# Side chains at an antibody interface with ImpC

The target is the *Escherichia coli* protein ImpC: MIRIEILFDRQSTKNLKSGTLQALQNEIEQRLKPHYPEIWLRIDQGSAPSVSVTGARNDKDKERILSLLEEIWQDDSWLPAA

The starting binder is an antibody Fv: VH: QVQLQESGPGLVKPSETLSLTCTVSGFSVMNLNLHWVRQAPGKGLEWLGVILFLGLTYYNTPFTSRLTISVDTSKNQFSLKLSSVTAADTAVYYCARSKSRAFLHWGQGTLVTVSS VL: EIVLTQSPDFQSVTPKEKVTITCRASQSVSSKLHWYQQKPDQSPKLLIKHASTLHSGIPSRFSGSGSGTDFTLTINSLEAEDAATYYCQQGNSSPYTFGQGTKLEIK

Predicted complex (target, then binder):
């Protein structure tokens, strides 16, 4: 089972528009489920920003998942409307 | 309603660090994808980098060793530091906000001259 | 890196005529191609986003078309205020890149 954990520090999330982290979770699940139907995803606050992908079968799957996450960061069309 | 305004010194000496600030109004910097773009006199536009929502940064390849983009949430600002500048870094510097990878809002631009 | 090549580099045009500017990408950018207008001593202004979507507040004489590698900005019935430099920009992949620009002047 692939496990994805994304942590943001508390200061980075302090002034987020309500629903932003839920929208991120929904977007990641929507893009990943066609390829990896059984994933565990956690988006939360931590002491430092981090991204962790574990349980991938090989390095190519891990790289593909990290590339999809990077694409999601850079394409903000999924963010809640202001 | 997002508005951007650059500020900083117009003259920087070679080998020193160019430091600019963009003040953002109308929305929190933490909820925006914010970019620096520059334009050398008489030349085209060059993308330098972005700070994405929540503080993640990406830099154009030639600048990865010299460029830092950061945010100051208390002042609702984001900044650029470009180290070890040369005359080739003389340009108008723009801050810009993107949505869906198009640059919707631009600052007025500030000319930075690198000269001894 | 995706190189964007605009044509022409420069064009002198008569008011009320139709103007066409092209942008060719070195590899596909899908529809993530945007057009900007820049007047002297001003910041760029978004005209067309996502190849063909007119940005809010932009006159309807501006239009865009294309996908993949070949894109066109069209100005129907040119006005004197349209004298400017025009840039295409791809948002498909980092690093984001701009075309070299097309300068329009009024005869």
């Amino acid at each position: 089972m692939i496990r994805i954990e994304i942590l943001f520090d508390r200061q980075s999330t302090k002034n987020l528009k309500s629903g932003t982290l839920q929208a991120l979770q929904n977007e990641i699940e929507q893009r990943l489920k066609p390829h990896y139907p059984e994933i565990w995803l956690r988006i939360d606050q931590g002491s430092a920003p981090s991204v962790s992908v574990t349980g991938a079968r090989n390095d190519k799957d891990k790289e593909r998942i990290l590339s999809l996450l990077e694409e999601i960061w850079q394409d903000d069309s999924w963010l809640p409307a202001a | 309603q997002v508005q951007l305004q650059e500020s900083g010194p117009g003259l920087v000496k070679p080998s020193e660090t160019l430091s600019l600030t963009c003040t953002v109004s109308g929305f929190s910097v933490m909820n925006l994808n914010l970019h620096w773009v520059r334009q050398a006199p008489g030349k085209g536009l060059e993308w330098l980098g972005v700070i994405l929502f929540l503080g993640l940064t990406y830099y154009n390849t030639p600048f990865t060793s010299r460029l830092t983009i950061s945010v100051d949430t208390s002042k609702n600002q984001f900044s650029l530091k470009l180290s070890s500048v040369t005359a080739a870094d003389t340009a108008v510097y723009y801050c810009a906000r993107s949505k869906s990878r198009a640059f919707l809002h631009w600052g007025q631009g500030t000319l930075v001259t690198v000269s001894s | 890196e995706i190189v964007l090549t605009q044509s022409p580099d420069f064009q002198s045009v008569t008011p009320k005529e139709k103007v066409t500017i092209t942008c060719r990408a070195s590899q596909s950018v899908s529809s993530k191609l945007h057009w900007y207008q820049q007047k002297p001593d001003q910041s760029p202004k978004l005209l067309i986003k996502h190849a063909s979507t007119l940005h809010s507040g932009i006159p309807s004489r501006f239009s865009g078309s294309g996908s993949g590698t070949d894109f066109t900005l069209t100005i129907n019935s040119l006005e004197a205020e349209d004298a400017a430099t025009y840039y295409c920009q791809q948002g498909n992949s980092s690093p984001y890149t701009f075309g070299q620009g097309t300068k329009l002047e009024i005869k």

The site spans strand residues Ile6, Phe8 and Val51, the stretch from Gln11 to Leu24, a helix bearing Glu70, Trp73 and Gln74, and a tail from Asp75 to Ala82. Target residues carry no prefix, while H: and L: mark the binder's heavy and light chains, each numbered sequentially.

All structures and binding effects here are inferred by computation, not observed. Each step modifies the incumbent, the best design so far, and its substitutions are kept only if the variant replaces it.

## Phe8, Trp73 and the acidic tail

Step 1 makes H:L54I in CDR-H2. The starting design has no reliable pose, so the leucine's contacts are unknown. With isoleucine, the binder is expected to bind more tightly, and it becomes the incumbent. H:Ile54 rests against Phe8 and Trp73. Since the two isomers are similarly hydrophobic, shape probably makes the difference.

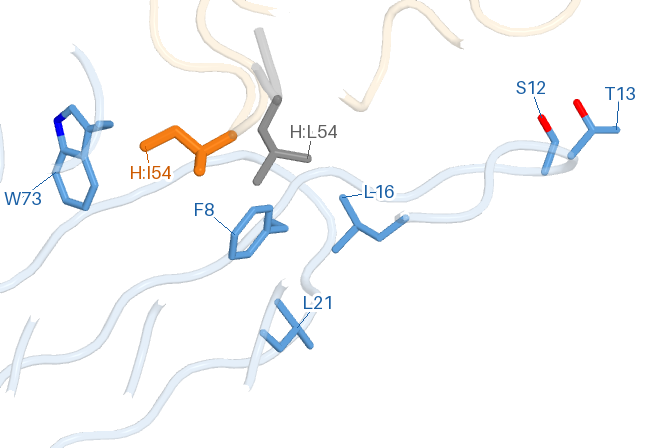
H:L54I, with the old side chain gray, the new one orange, and target residues including Phe8 and Trp73 blue. Throughout, dashed lines are the polar contacts of just the one model drawn; the discussion ignores those that don't recur across predictions.

Step 2, H:G55M/H:S100H, replaces a glycine that grazes Pro49 and a serine whose backbone hydrogen-bonds to Asp76. The predicted interaction suffers. The variant cannot be placed reliably, so crowding by the larger residues is only a guess.

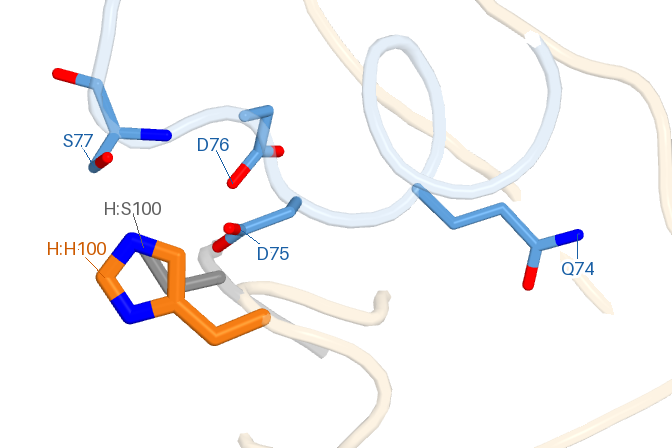
H:S100H beside Asp75 and Asp76.

Step 3, H:I54L/H:S98T/H:S100K, alters the isoleucine on Phe8 and Trp73 and two serines at Asp76. In silico, affinity declines relative to the incumbent. The pose is again uncertain, as it was with the original leucine, which suggests a role for H:I54L without isolating it.

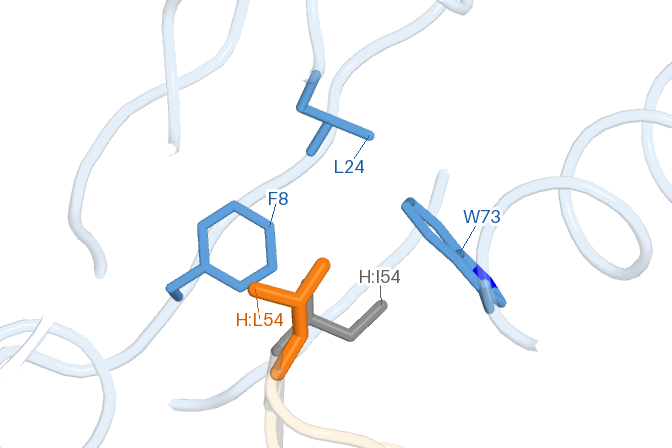
H:I54L beside Phe8, Leu24 and Trp73.

## The Lys17 loop and its aromatic neighbours

Step 4 makes H:N31E, where asparagine touches Lys17 and hydrogen-bonds to its backbone. The binder is expected to bind about as tightly, and the incumbent stays. Glutamate keeps both contacts and reaches Leu16, while H:Asn33 loses its bond to Asp76. Gain and loss may cancel.

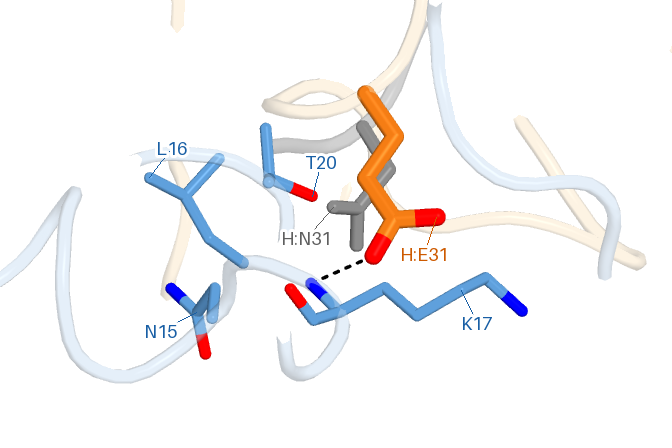
H:N31E beside Leu16 and Lys17.

Step 5, H:F27L/H:I54N, changes a phenylalanine lying on Ala82 and the isoleucine on Phe8 and Trp73. The modelled interaction suffers, and no dependable pose emerges. A polar amide probably suits the two aromatic rings poorly, though the lost phenylalanine may also matter.

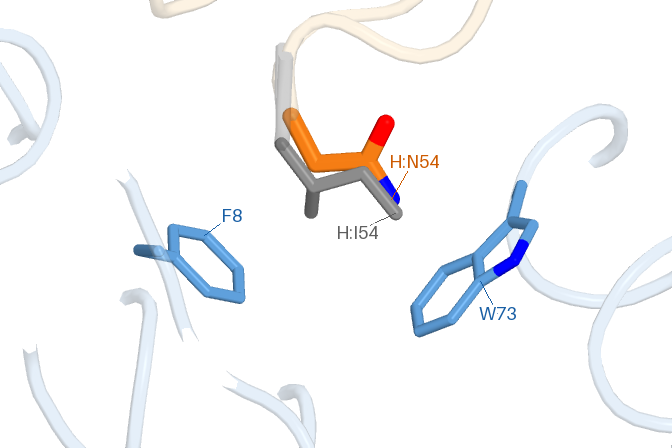
H:I54N beside Phe8 and Trp73.

Step 6, H:I54M/H:K99Y, replaces the same isoleucine and a lysine bonded to the Asp76 backbone. Computed affinity is on par with the incumbent, which remains. Methionine still covers Phe8 and Trp73, and tyrosine meets Ala81. A flexible hydrophobic chain can apparently fill the isoleucine's place.

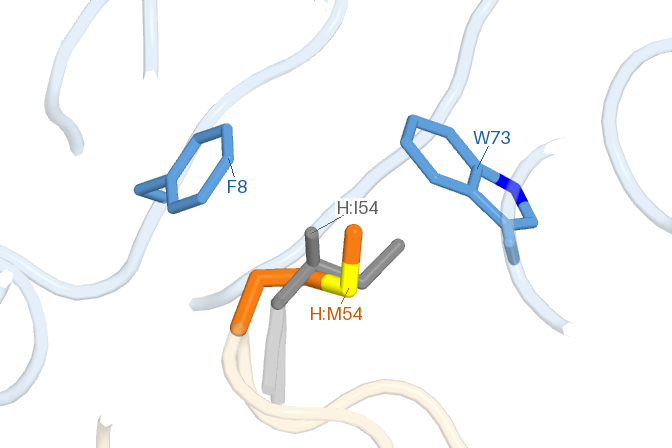
H:I54M beside Phe8 and Trp73.

Step 7 makes H:F53I/L:S94N/L:Y96N. The phenylalanine contacts Phe8, Thr20, Trp73, Trp78 and Leu79, the serine brushes Glu70 and Gln74, and the tyrosine hydrogen-bonds to Gln74. The variant is expected to bind about as tightly and is set aside. Isoleucine retains only Trp78 and Leu79, and L:Asn96 scarcely reaches Gln74, but a new hydrogen bond from L:Asn94 to Glu70 may compensate.

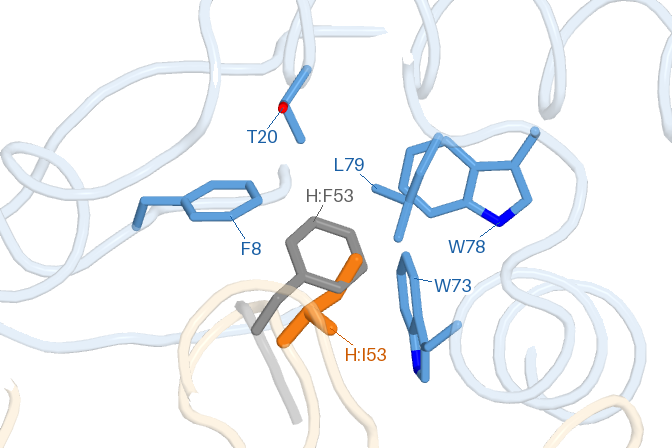
H:F53I among Phe8, Trp73, Trp78 and Leu79.

## The flanks around Ser12 and Glu70

Step 8, H:M30S/H:Y58R, replaces a methionine that skims Leu16 and a tyrosine resting on Glu70. The predicted interaction benefits greatly, and both substitutions are kept. H:Ser30 settles against Ser12 and Asn15, and H:Arg58 forms a salt bridge with Glu70. A closer fit and charge pairing are both plausible causes, but this step cannot separate them.

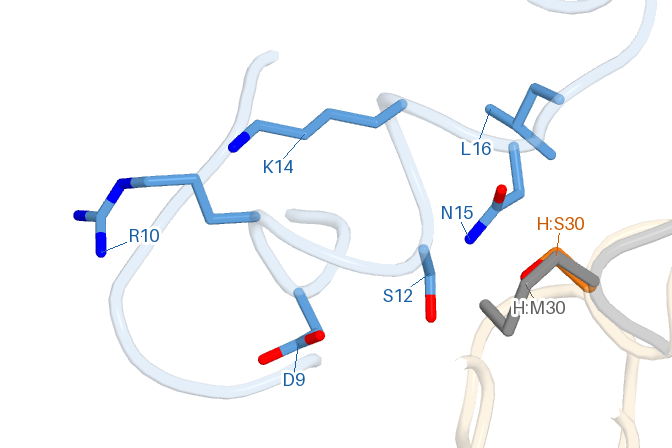
H:M30S beside Ser12, Asn15 and Leu16.

Step 9 makes H:N31E/H:G55R/L:S94Y. The asparagine now touches Leu16 and Lys17 and bonds to the backbones of Asn15 and Lys17. The glycine grazes Pro49, and the serine has no lasting contact. The binder is expected to bind more tightly and becomes the incumbent.

H:Glu31 keeps the Lys17 bond, adds one to Thr20 and reaches Pro80. H:Arg55 hydrogen-bonds to Ser12 and lies on Pro49, while L:Tyr94 bonds to Glu70 and covers both it and Gln74. Since H:N31E alone was neutral earlier, the gain probably comes from the other two substitutions or from the combination.

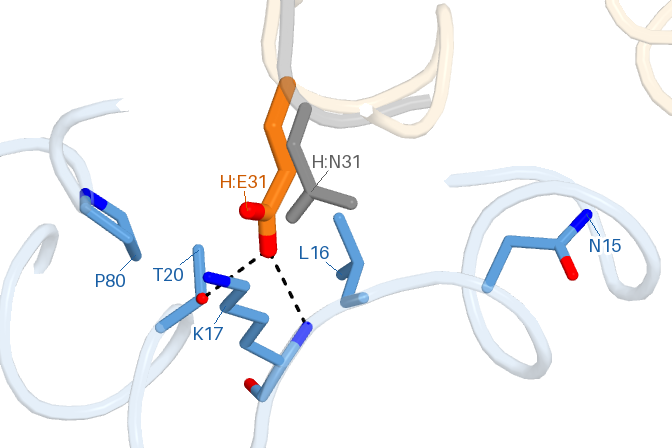
H:N31E beside Lys17, Thr20 and Pro80.

Step 10, H:E31M, exchanges the glutamate bonded to Thr20 and the Lys17 backbone. The modelled interaction suffers. Methionine preserves the packing against Leu16, Lys17 and Pro80 but makes neither hydrogen bond, suggesting that this position needs a good acceptor, which asparagine and glutamate both supply.

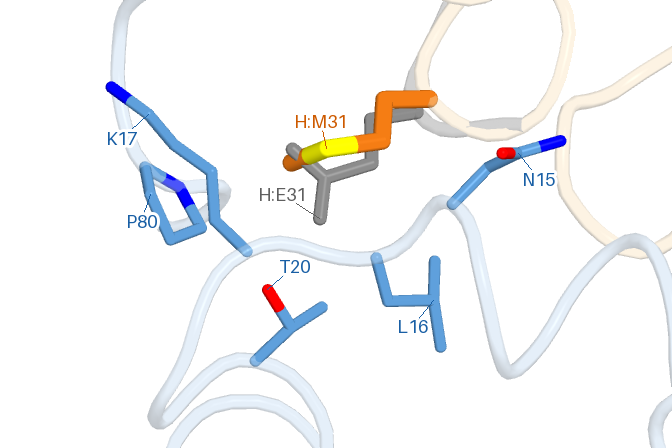
H:E31M beside Lys17, Thr20 and Pro80.

## From Glu70 along the tail

Step 11 makes H:K99N, where lysine now only brushes Asp76, Ser77 and Ala81. In silico, affinity falls far below the incumbent's. Asparagine hydrogen-bonds to both the backbone and side chain of Asp76, but H:Phe27 loses Lys17, Ala81 and Ala82. The new bonds may come at the cost of packing along the tail.

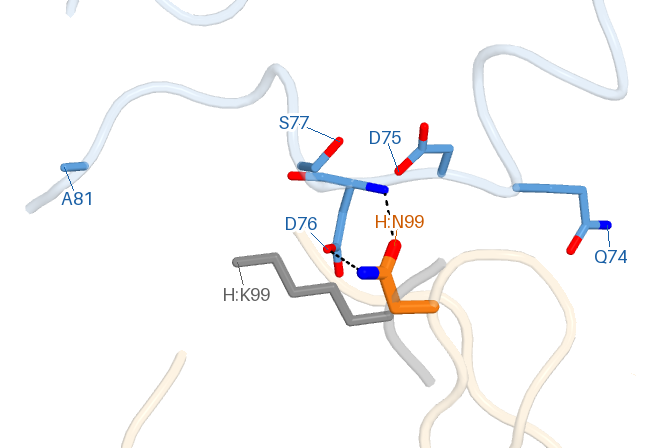
H:K99N beside Asp76, Ser77 and Ala81.

Step 12, H:R58K/H:S98T/L:S93V, changes the arginine paired with Glu70, a serine grazing Asp76 and a serine with no stable contact. The binder is expected to bind less tightly. Lysine keeps the salt bridge and the other two gain nothing, so the local contacts do not explain the decline. Elsewhere H:Ile54 leaves Ile6 and Phe8, perhaps reflecting a shifted pose.

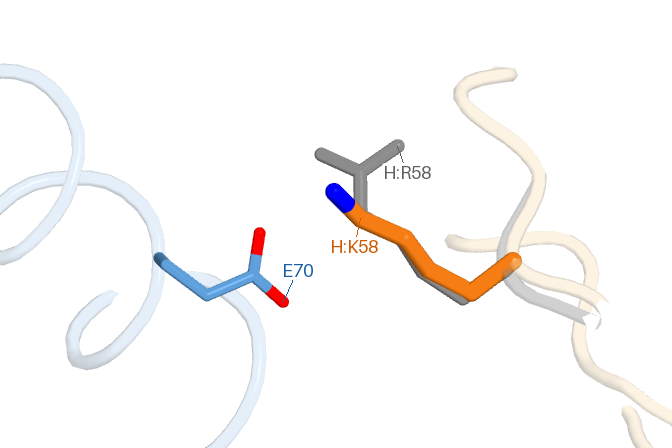
H:R58K beside Glu70.

Step 13 makes H:S100R/L:G91R/L:Y96T. The serine's backbone bonds to Asp76, the glycine skims Gln74, and the tyrosine bonds to Gln74. The predicted interaction suffers severely. H:Arg100 keeps the backbone bond and adds a salt bridge to Asp75, and L:Arg91 bonds to Gln74 as L:Thr96 loses contact. However, CDR-H1 gives up packing on Ser12, Pro80 and Ala81, so accommodating the arginines may displace the binder.

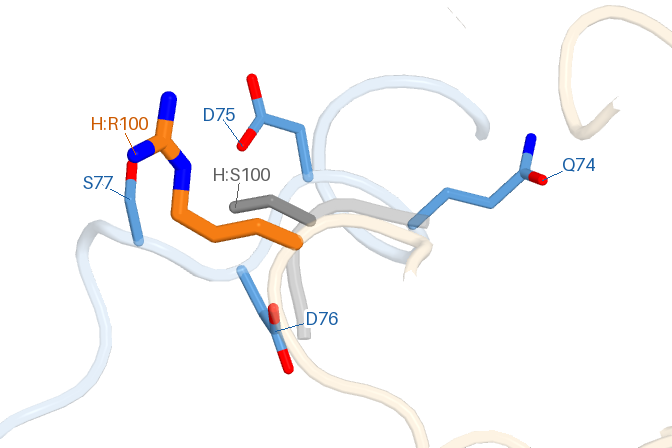
H:S100R beside Asp75, Asp76 and Ser77.

## Pro49 and the flanking helices

Step 14, H:R55Y/L:Y94Q, replaces the arginine on Ser12 and Pro49 and the tyrosine on Glu70 and Gln74. Computed affinity declines steeply. H:Tyr55 keeps the arginine's partners, whereas L:Gln94 bonds to Gln74 but leaves Glu70. The missing light-chain ring is a likely contributor, although the two changes are confounded.

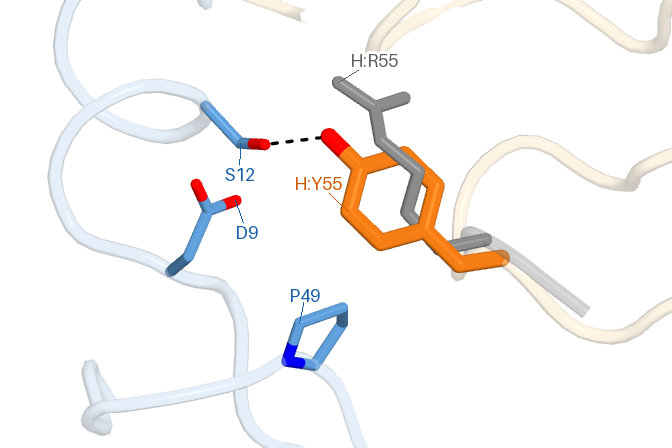
H:R55Y beside Asp9, Ser12 and Pro49.

Step 15, H:E31T/H:R55H/H:L56Y, alters the glutamate bonded to Lys17 and Thr20, the same arginine, and a leucine against Val51. The binder is expected to bind much less tightly. Histidine retains Ser12 and Pro49, and tyrosine adds a bond to the Val51 backbone, but threonine touches only Leu16. It may be too short to reach the glutamate's other partners, and the loss of the bond from L:Tyr94 to Glu70 could also contribute.

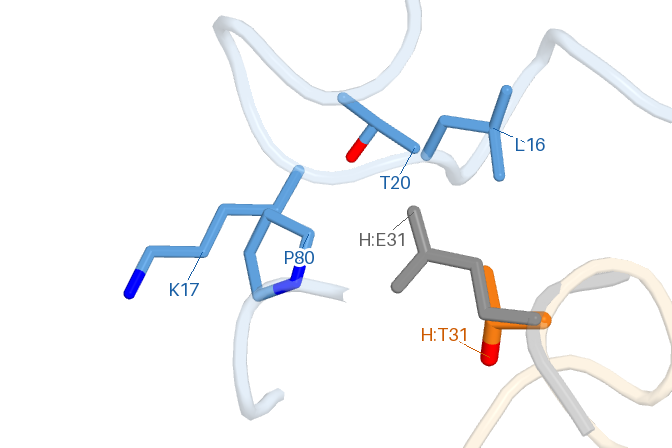
H:E31T beside Leu16, Lys17 and Thr20.

Step 16, H:S30L/H:R58K, changes the serine against Ser12 and the arginine paired with Glu70. The modelled interaction suffers greatly. Leucine touches Ser12 and Asn15, and lysine keeps the salt bridge, but H:Glu31 loses Leu16 and its bond to Thr20. The leucine's bulk may push its neighbour out of place, though lysine may share the cost.

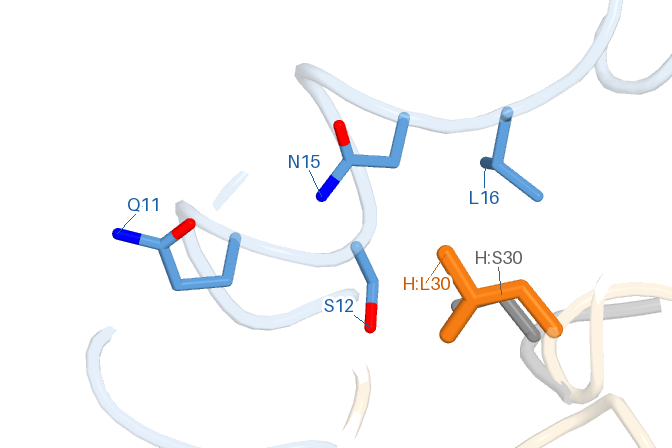
H:S30L beside Ser12, Asn15 and Leu16.

Step 17, L:Y94T, replaces only the tyrosine that bonds to Glu70 and lies across it and Gln74. In silico, affinity drops far below the incumbent's. Threonine merely grazes Gln74, and CDR-H1 loses contacts with Ser12, Pro80 and Ala81. The tyrosine's reach and broad ring probably help steady the whole interface.

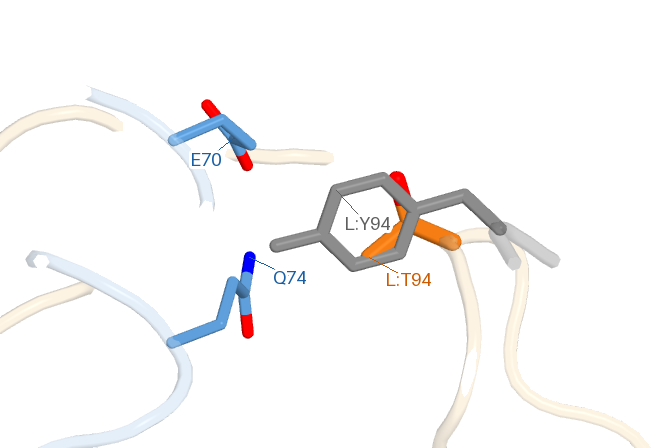
L:Y94T beside Glu70 and Gln74.

## The whole interface

The best design overall comes from step 9 and carries H:M30S/H:N31E/H:L54I/H:G55R/H:Y58R/L:S94Y. It has a confidently modelled interface and is predicted to bind far better than the start.

Its sequence is: VH: QVQLQESGPGLVKPSETLSLTCTVSGFSVSELNLHWVRQAPGKGLEWLGVILFIRLTRYNTPFTSRLTISVDTSKNQFSLKLSSVTAADTAVYYCARSKSRAFLHWGQGTLVTVSS VL: EIVLTQSPDFQSVTPKEKVTITCRASQSVSSKLHWYQQKPDQSPKLLIKHASTLHSGIPSRFSGSGSGTDFTLTINSLEAEDAATYYCQQGNSYPYTFGQGTKLEIK

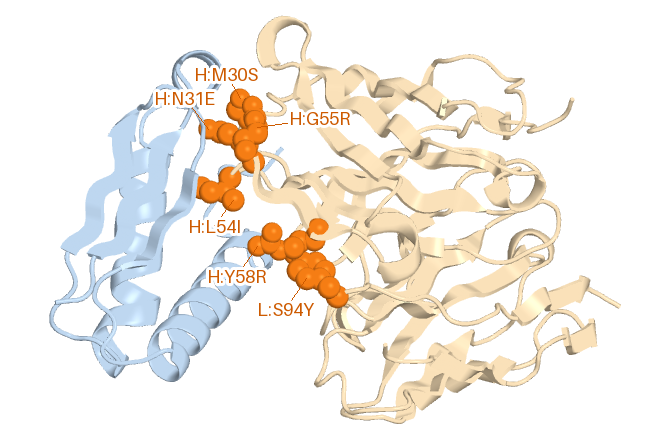
The final complex, with the target pale blue, the binder pale orange, and side chains that differ from the start as orange spheres.

The predictions favor a hydrophobic centre, with H:Phe53 and H:Ile54 against Phe8 and Trp73. Within combined substitutions, H:Ile53 and H:Met54 are tolerated, whereas designs with H:Leu54 or H:Asn54 lack a reliable pose.

Around that centre, they favor a small H:Ser30, a hydrogen-bond acceptor such as H:Glu31 that reaches the Lys17 backbone, and H:Arg55 across Ser12 and Pro49. Glu70 is best served by H:Arg58 and L:Tyr94, though only the tyrosine is tested in isolation. Both variants with H:Lys58 fare worse despite keeping the charge.

Along the tail, they favor preserving the packing of H:Phe27 and keeping H:Ser100 small, although larger residues there appear only alongside other changes. They argue against H:Met31, H:Asn99 and L:Thr94, and more generally against adding a hydrogen bond or salt bridge at the expense of established packing.